The target was the D-alanyl carrier protein from Bacillales, with the sequence: MEFNEKVLDLLAEVTETEEVKDDLNLNLFDEGLLDSMGTVQLLMEVESTLDITVPVSEFDRETWATPAMIIERLKEFE

The starting binder was an antibody Fv: VH: QVQLQESGPGLVKPSQTLSLTCSFSGFSLNTYLIAIGWIRQPSGKGLEWLAHIESEDKTDYNPSLKSRLTISKDTSKNQVSLKITSVTAADTAVYFCARELNLFKILDSWGQGTLVTVSS VL: DIQMTQSTSSLSASVGDRVTITCRASQSIDDDLNWYQQKPGKAVKLLIYWASRLQSGVPSRFSGSGSGTDYTLTISSLQQEDFATYFCQQGYSLPWTFGQGTKLEIK

Co-folded model of the target and the binder:
């Protein structure tokens, strides 16, 4: 499974919608699809499934807001 | 459901050590993304953050009280403890524990608090 | 330490009023500003994080705004259950610090 597909599957699980696969520019926080604990769950799953640990200092609301952004940020820590 | 509950001695004499316990349920302290913190509030006053502890025993303390504070956890019991040494009347307060989400720098779930009075 | 100032210690208002509560940081905190509600004998409740994001389960009449050093909590139509003390908190640097609180009293 390609990296992007794995991340999108995790996003769909955490947000409980497949929209994240159809619109990669959807702002997940503005749309209420991802909240504070949902984000923690996502990064826990990313660590366990993809072996990526995101430093807390690298997380911010501007660059982690859409599926496309999340994929690109996670690649930086691959 | 996420729950946190504080327990403490109610009354402590000056110069003694105050020990507090936070019992939590509905989540685990098993990731670097979550911490348990302690906050206190003297009667009619504001909130003062004291310390937090993460899953790998990473701790941070309020510098103003750091020499008197010790935070620790017992993962087998889902408990976090705070000790404050050499207490005075200034340590009289309601003490809260809370779950801290490190990515957001928020205290998203709090206990209801426990009153500790320092008096002879 | 970053000082957080809520210049108003108490407010009186009626049900249905629009209420604003302000908070000022001693330095820019880059929208790392959270709002909490406190009622006697109850757990403190997170309302707003990142200056403007509504916490899950919080009524939409609550909103947050501001940037830099100046932040505002707004209740668009005050309800009976909204009388409480409101605190801001900065998450920019440790130690986390809180404003002194604004007590909202319902007339």
């Amino acid at each position: 499974m390609e990296f992007n597909e794995k991340v999108l599957d995790l996003l769909a699980e955490v947000t409980e919608t497949e929209e994240v696969k159809d619109d990669l520019n959807l702002n997940l926080f503005d749309e209420g699809l991802l909240d504070s604990m949902g984000t923690v769950q996502l990064l826990m799953e990313v660590e366990s499934t993809l072996d990526i640990t995101v430093p807390v200092s690298e997380f911010d609301r501007e660059t982690w807001a859409t599926p496309a952004m999340i994929i690109e940020r996670l690649k930086e820590f691959e | 459901q996420v729950q946190l509950q504080e327990s403490g001695p109610g009354l402590v004499k000056p110069s003694q050590t105050l020990s507090l316990t936070c019992s939590f349920s509905g989540f685990s302290l098993n990731t670097y993304l979550i911490a348990i913190g302690w906050i206190r509030q003297p009667s009619g006053k504001g909130l003062e953050w004291l310390a937090h502890i993460e899953s790998e025993d990473k701790t941070d303390y309020n510098p103003s009280l750091k020499s008197r504070l010790t935070i620790s956890k017992d993962t087998s019991k889902n408990q976090v403890s705070l000790k404050i040494t050499s207490v005075t009347a200034a340590d009289t307060a309601v003490y809260f524990c809370a779950r801290e989400l490190n990515l957001f720098k928020i205290l998203d779930s709090w206990g209801q608090g426990t009153l500790v009075t320092v008096s002879s | 330490d970053i000082q957080m100032t809520q210049s108003t210690s108490s407010l009186s208002a009626s049900v249905g009023d629009r209420v604003t509560i302000t908070c000022r940081a001693s330095q820019s905190i880059d929208d790392d500003l959270n709002w909490y509600q406190q009622k006697p004998g109850k757990a403190v409740k997170l309302l707003i994080y990142w200056a403007s994001r509504l916490q899950s389960g919080v009524p939409s009449r609550f909103s947050g705004s501001g940037s830099g050093t100046d932040y505002t909590l707004t209740i668009s139509s005050l309800q009976q259950e909204d009388f409480a003390t409101y605190f801001c908190q900065q998450g920019y640097s440790l130690p986390w610090t809180f404003g002194q609180g604004t007590k909202l009293e319902i007339k």

Residues are numbered sequentially along each chain. The site combined a hydrophobic surface (target Phe29, Met37, Val40, Leu43, Met44, Val56 and Phe59) with polar residues including Asp30, Asp35, Ser36 and Arg61. Heavy-chain CDR-H1 and CDR-H3 covered most of this surface, while light-chain CDR-L2 lay near target Phe29 and Arg61. None of these binders was made or assayed, so all structures and binding effects are predictions. Each variant was built on and compared with the best design so far, termed the template.

The first variant combined heavy-chain Thr31Ile and Leu101Glu. The threonine had rested on target Met44, and the leucine on Ser36 and Met37. Predicted binding was far weaker, and no reliable complex emerged. A carboxylate may have been poorly suited to the methionine's surroundings, although either mutation could have been responsible.

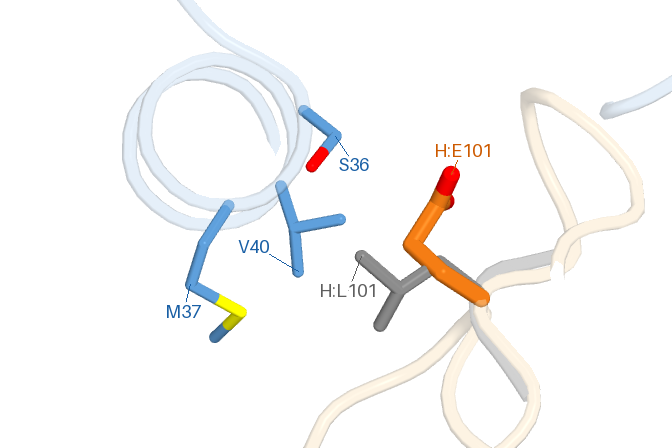
Heavy-chain Leu101Glu overlaid on the template pose, with the old side chain in gray, the new one in orange, and target Ser36, Met37 and Val40 in blue. The close-ups each come from a single predicted structure, whose polar contacts are dashed; the description keeps to bonds found in a majority of the models.

Heavy-chain Asn102Met and Phe104Leu replaced an asparagine touching target Val56 and a ring lying against Phe29, Ser36, Thr39 and Phe59. This variant was predicted to bind far worse. Its position on the target was uncertain, but lost aromatic packing was a plausible cause.

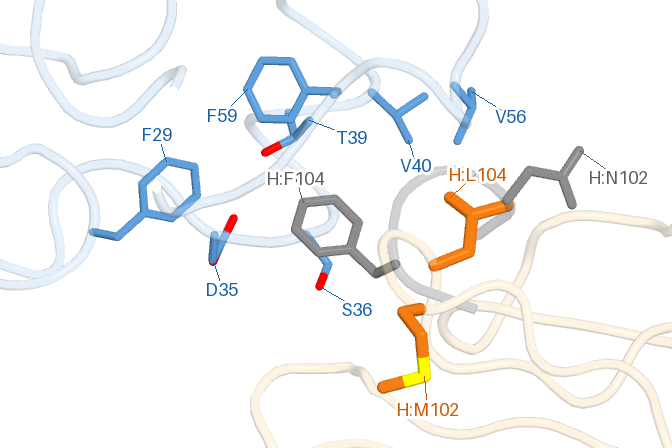
Heavy-chain Asn102Met and Phe104Leu with target residues including Phe29, Ser36, Val56 and Phe59.

Heavy-chain Tyr32Arg was paired with heavy-chain Leu103Gln. The tyrosine had contacted target Thr53 and Val56 and hydrogen-bonded to the Val54 backbone, while the leucine sat among Leu43, Val56 and Phe59. Much weaker binding was predicted. Arginine kept only the backbone bond, and glutamine lost Val56. Placing a polar amide among hydrophobic side chains probably carried a cost.

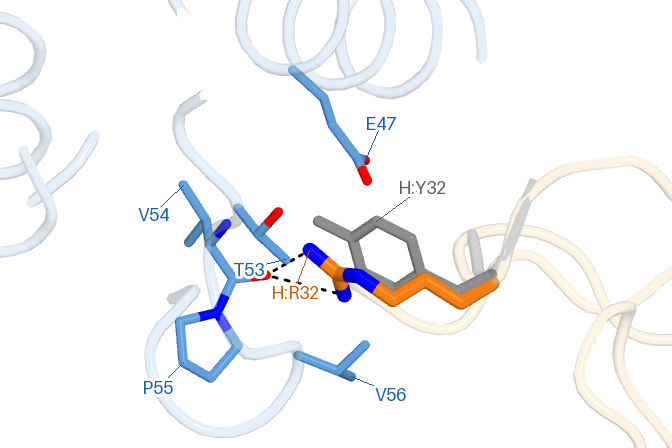
Heavy-chain Tyr32Arg near target Glu47, Thr53, Val54 and Val56.

Heavy-chain Lys105Ile and light-chain Ser56Ile altered residues that only grazed target Val56 and Asp35, respectively. The pair was predicted to bind far worse and could not be placed with confidence. The marginal original contacts did not explain so large an effect.

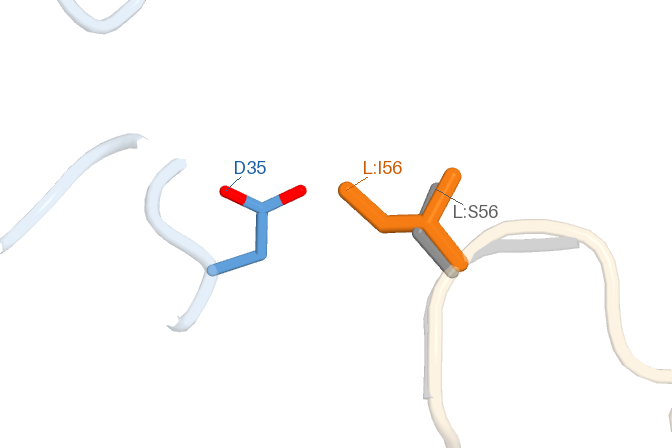
Light-chain Ser56Ile overlaid on the template pose beside target Asp35.

Heavy-chain Tyr32Arg, at the contact with target Thr53, Val54 and Val56, was next combined with light-chain Trp50Asp, which removed a ring touching Phe29, Phe59 and Arg61. Predicted binding was essentially unchanged. The new arginine retained Thr53 and the backbone bond and formed a salt bridge with target Glu47, whereas the aspartate touched only Arg61. Heavy-chain Leu103 also reached target Val40, and light-chain Arg53 reached Phe29 and Arg61. These gains may have offset the lost packing, but the template was retained.

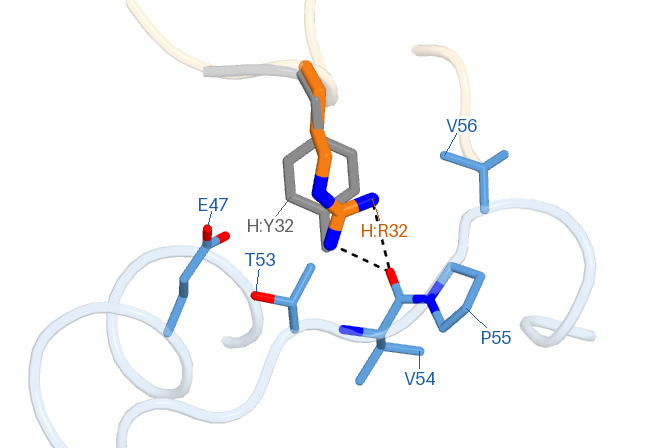
Heavy-chain Tyr32Arg with target Glu47 and the Thr53 to Val56 segment.

Heavy-chain Thr31Ala shortened the side chain resting on target Met44. This alone made predicted binding far weaker. No dependable pose was obtained, but the result suggested that the threonine mattered for packing or for the shape of its loop.

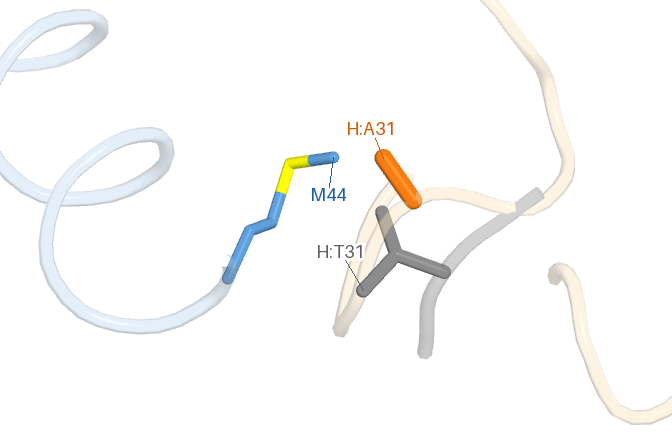
Heavy-chain Thr31Ala overlaid on the template pose beside target Met44.

Heavy-chain Phe104Leu was then examined singly, changing the contact with target Phe29, Ser36, Thr39 and Phe59. The variant was predicted to bind far worse, with no well-defined complex. Hydrophobicity alone was apparently insufficient, perhaps because leucine lacks the broad, flat face of the ring.

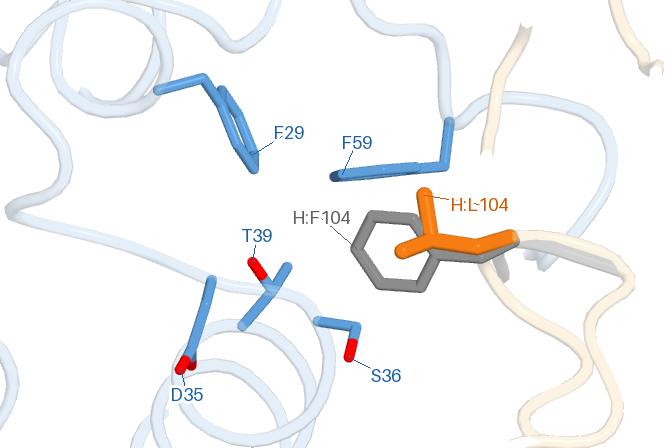
Heavy-chain Phe104Leu overlaid on the template pose near target Phe29, Ser36, Thr39 and Phe59.

Heavy-chain Phe104Ser exchanged the same ring for a small polar side chain. Predicted binding was again much weaker, and the pose unresolved. Serine presumably left the space between target Phe29 and Phe59 unfilled.

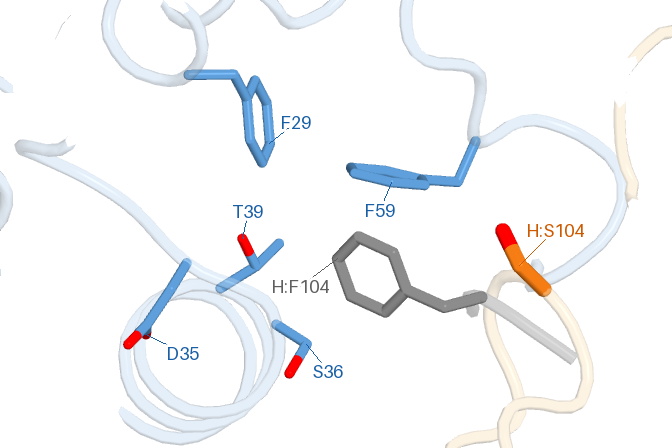
Heavy-chain Phe104Ser overlaid on the template pose among target Phe29, Ser36, Thr39 and Phe59.

Light-chain Arg53Ile removed a salt bridge to target Asp30. This variant was predicted to bind better and became the template. Isoleucine packed against target Phe29 and Arg61. In addition, light-chain Ser52 hydrogen-bonded to Arg61, light-chain Tyr49 met target Ser36, and heavy-chain Leu103 met Val40. Nonpolar packing, with less positive charge near Arg61, probably outweighed the lost ion pair.

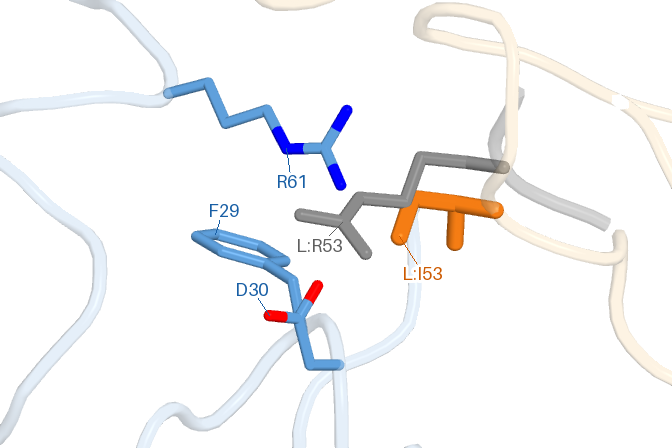
Light-chain Arg53Ile with target Phe29, Asp30 and Arg61.

Heavy-chain Glu54Asp and Lys58Glu changed CDR-H2 residues that had no persistent contact with the target. Predicted binding was stronger, and both mutations were carried forward. Neither new residue engaged the target, and heavy-chain Leu103 lost target Val40, so the contacts offered no explanation for the gain.

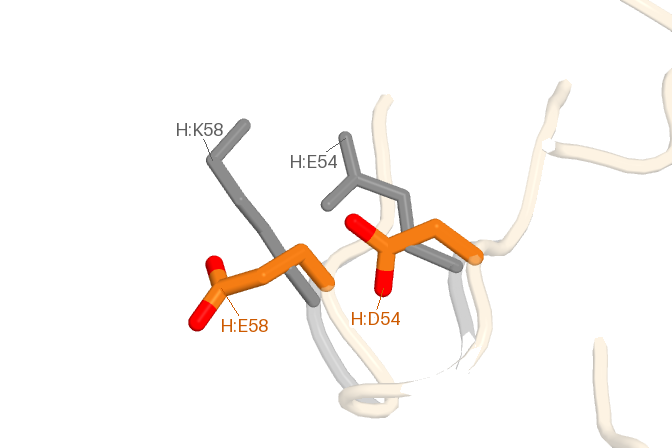
Heavy-chain Glu54Asp and Lys58Glu, with no target residue near enough to be shown.

Heavy-chain Tyr32Trp was combined with light-chain Gln55Met. The tyrosine had lain along target Thr53, Val54 and Val56, and the glutamine had hydrogen-bonded to Ser36. The combination was predicted to bind far worse. Tryptophan kept the Val54 backbone bond and contacted Glu47 and Thr53, while methionine scarcely reached Ser36 and light-chain Tyr49 lost contact with it. A looser hold on target Ser36 may have contributed.

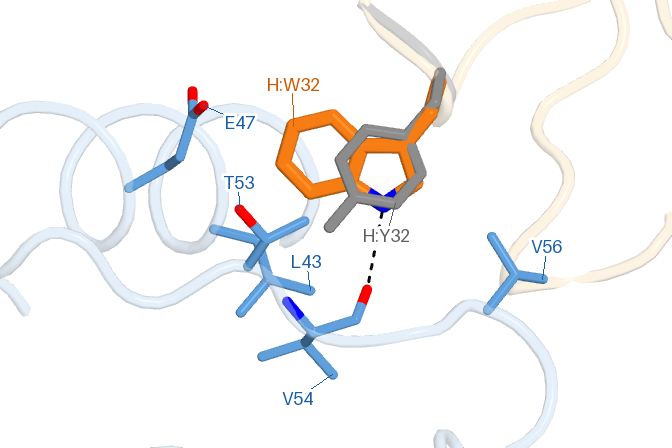
Heavy-chain Tyr32Trp near target Glu47, Thr53, Val54 and Val56.

Heavy-chain Arg99Pro and light-chain Ser56Tyr replaced residues that, in this template, touched target Met37 and Asp35, respectively. Far weaker binding was predicted. Tyrosine stayed against Asp35, but proline made no lasting contact. Although light-chain Asp31 gained a salt bridge to target Arg61, light-chain Tyr49 and Gln55 lost Ser36, and light-chain Ser52 lost its bond to Arg61. Either the rigid proline or the bulky tyrosine could have displaced neighbouring loops.

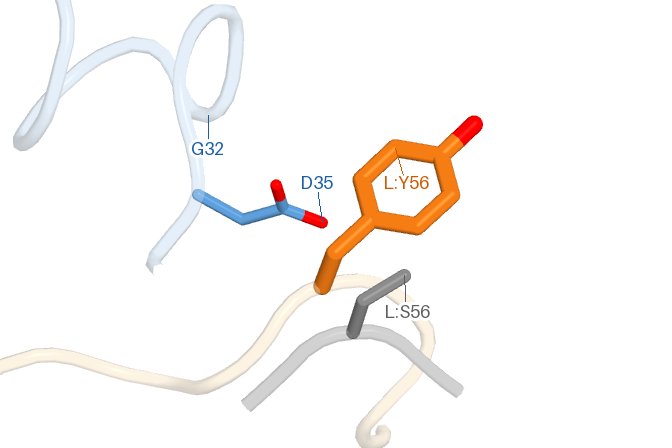
Light-chain Ser56Tyr with target Gly32 and Asp35.

Heavy-chain Asn102Lys, at the contact with target Val56, was introduced with light-chain Ser52Asp, at the hydrogen bond to Arg61. The variant was predicted to bind better and replaced the template. Lysine still lay against Val56, and aspartate formed a salt bridge with Arg61. That charge pairing was a plausible source of the gain, although neither mutation was examined alone.

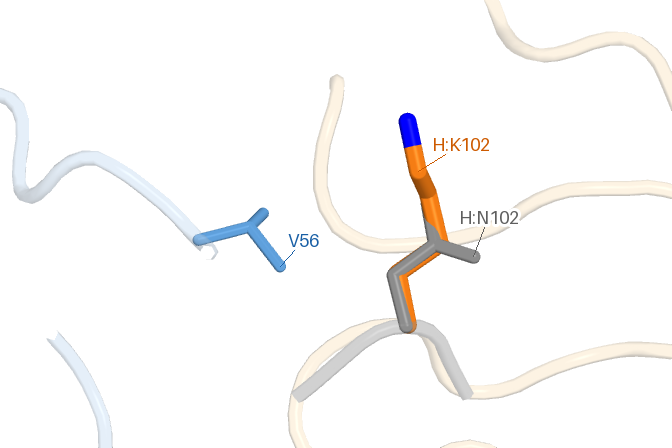
Heavy-chain Asn102Lys beside target Val56.

Heavy-chain Leu101Phe enlarged a side chain touching target Ser36, Met37 and Val40. Predicted binding stayed about the same, and the mutation was not kept. Phenylalanine had the same partners, which suggested room for either hydrophobic residue. Elsewhere, heavy-chain Phe104 gained target Asp35, while heavy-chain Tyr32 and Arg99 lost packing against Val54 and Met37, and light-chain Tyr49 lost a bond to the Ser36 backbone.

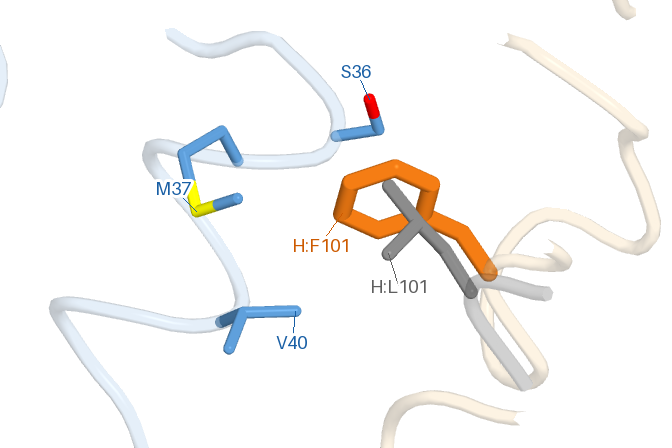
Heavy-chain Leu101Phe with target Ser36, Met37 and Val40.

Heavy-chain Phe104His and light-chain Ile53Trp both altered neighbours of target Phe29. The phenylalanine had also touched Ser36, Thr39 and Phe59, and the isoleucine Arg61. This pair was predicted to bind worse. Histidine retained only Ser36 and Thr39, and the new tryptophan contacted Phe29 and Asp30. Light-chain Trp50 lost Phe29, and light-chain Tyr49 its backbone bond. A more polar ring, crowding by tryptophan, or both may have disrupted the aromatic cluster.

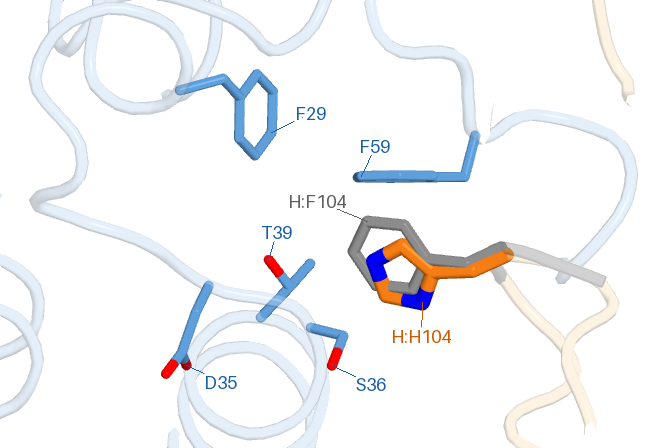
Heavy-chain Phe104His among target Phe29, Ser36, Thr39 and Phe59.

Heavy-chain Leu103Thr was paired with light-chain Ser56Thr. The leucine had spanned target Leu43, Val56 and Phe59, and the serine had hydrogen-bonded to Asp35. Predicted binding was weaker. The Asp35 bond survived, but heavy-chain Thr103 reached only Phe59, making reduced hydrophobic packing the likelier cause.

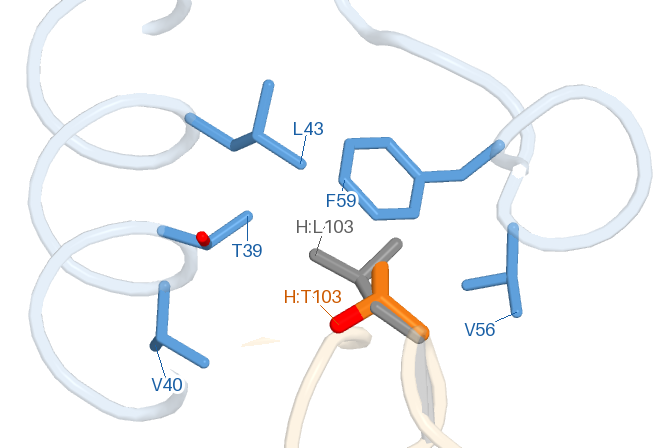
Heavy-chain Leu103Thr with target residues including Leu43, Val56 and Phe59.

Heavy-chain Tyr32Trp was also made alone, at the contact with target Thr53, Val54 and Val56. It was predicted to bind about as well as the template and was not adopted. Tryptophan preserved Thr53 and the backbone bond while trading the valine packing for Glu47. This tolerance pointed to light-chain Gln55Met as the liability in the earlier pair, although the template had since changed.

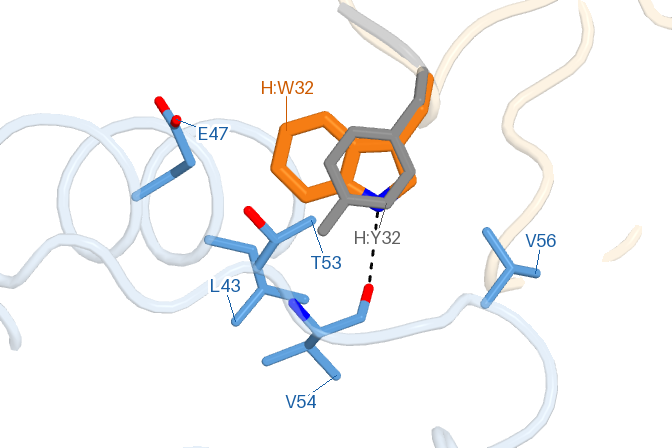
Heavy-chain Tyr32Trp beside target Leu43, Glu47, Thr53, Val54 and Val56.

Heavy-chain Leu33Trp and light-chain Gln55Ser replaced a leucine lying on target Val40 and Leu43 and the glutamine bonded to Ser36. The variant was predicted to bind worse. Tryptophan left Val40, contacted Leu43, Met44, Glu47 and Val54, and bonded to the Val54 backbone, while heavy-chain Tyr32 lost its packing there. Serine no longer held Ser36. The wider reach of tryptophan apparently did not compensate for these losses.

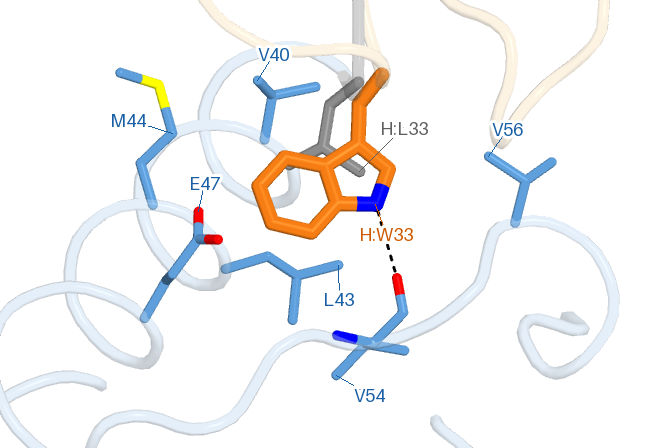
Heavy-chain Leu33Trp near target Val40, Leu43, Met44, Glu47 and Val54.

The best design carried heavy-chain Glu54Asp, Lys58Glu and Asn102Lys with light-chain Ser52Asp and Arg53Ile. It had a confidently modelled interface and was predicted to bind far better than the starting Fv. Its sequence was: VH: QVQLQESGPGLVKPSQTLSLTCSFSGFSLNTYLIAIGWIRQPSGKGLEWLAHIDSEDETDYNPSLKSRLTISKDTSKNQVSLKITSVTAADTAVYFCARELKLFKILDSWGQGTLVTVSS VL: DIQMTQSTSSLSASVGDRVTITCRASQSIDDDLNWYQQKPGKAVKLLIYWADILQSGVPSRFSGSGSGTDYTLTISSLQQEDFATYFCQQGYSLPWTFGQGTKLEIK

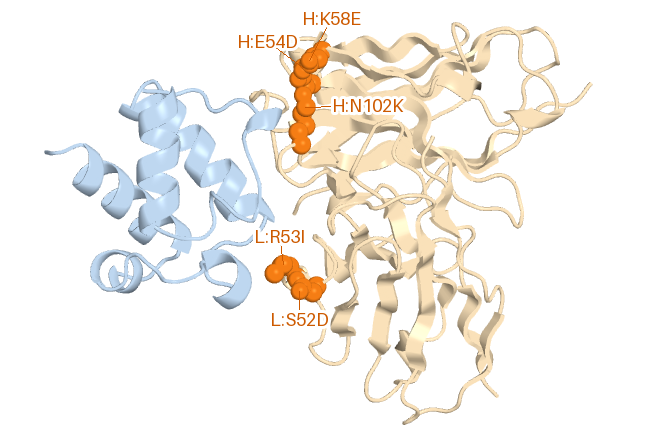
The final complex, with the target in pale blue, the binder in pale orange and the mutated side chains as orange spheres.

Overall, the predictions favoured a hydrophobic centre built on heavy-chain Phe104, against target Phe29 and Phe59, and heavy-chain Leu103, against Leu43, Val56 and Phe59. Heavy-chain Thr31 was preferred beside target Met44, and heavy-chain Leu33 and Ile34 covered Val40. There was more latitude at heavy-chain position 101, which accepted leucine or phenylalanine, and at position 32, where tyrosine or tryptophan maintained the bond to the target backbone.

On the light chain, the predictions favoured a nonpolar isoleucine at position 53 beside target Phe29, and hydrogen bonding from Gln55 and Ser56 to target Ser36 and Asp35. Light-chain Asp52 facing target Arg61 was favoured together with heavy-chain Lys102, as was the acidic CDR-H2 pair, for reasons that remained unclear. The changes to avoid were smaller or more polar residues at heavy-chain position 104 and alanine at heavy-chain position 31. Paired mutations also argued against polar residues at heavy-chain position 103, bulky residues at light-chain position 56, and loss of the hydrogen bond to target Ser36.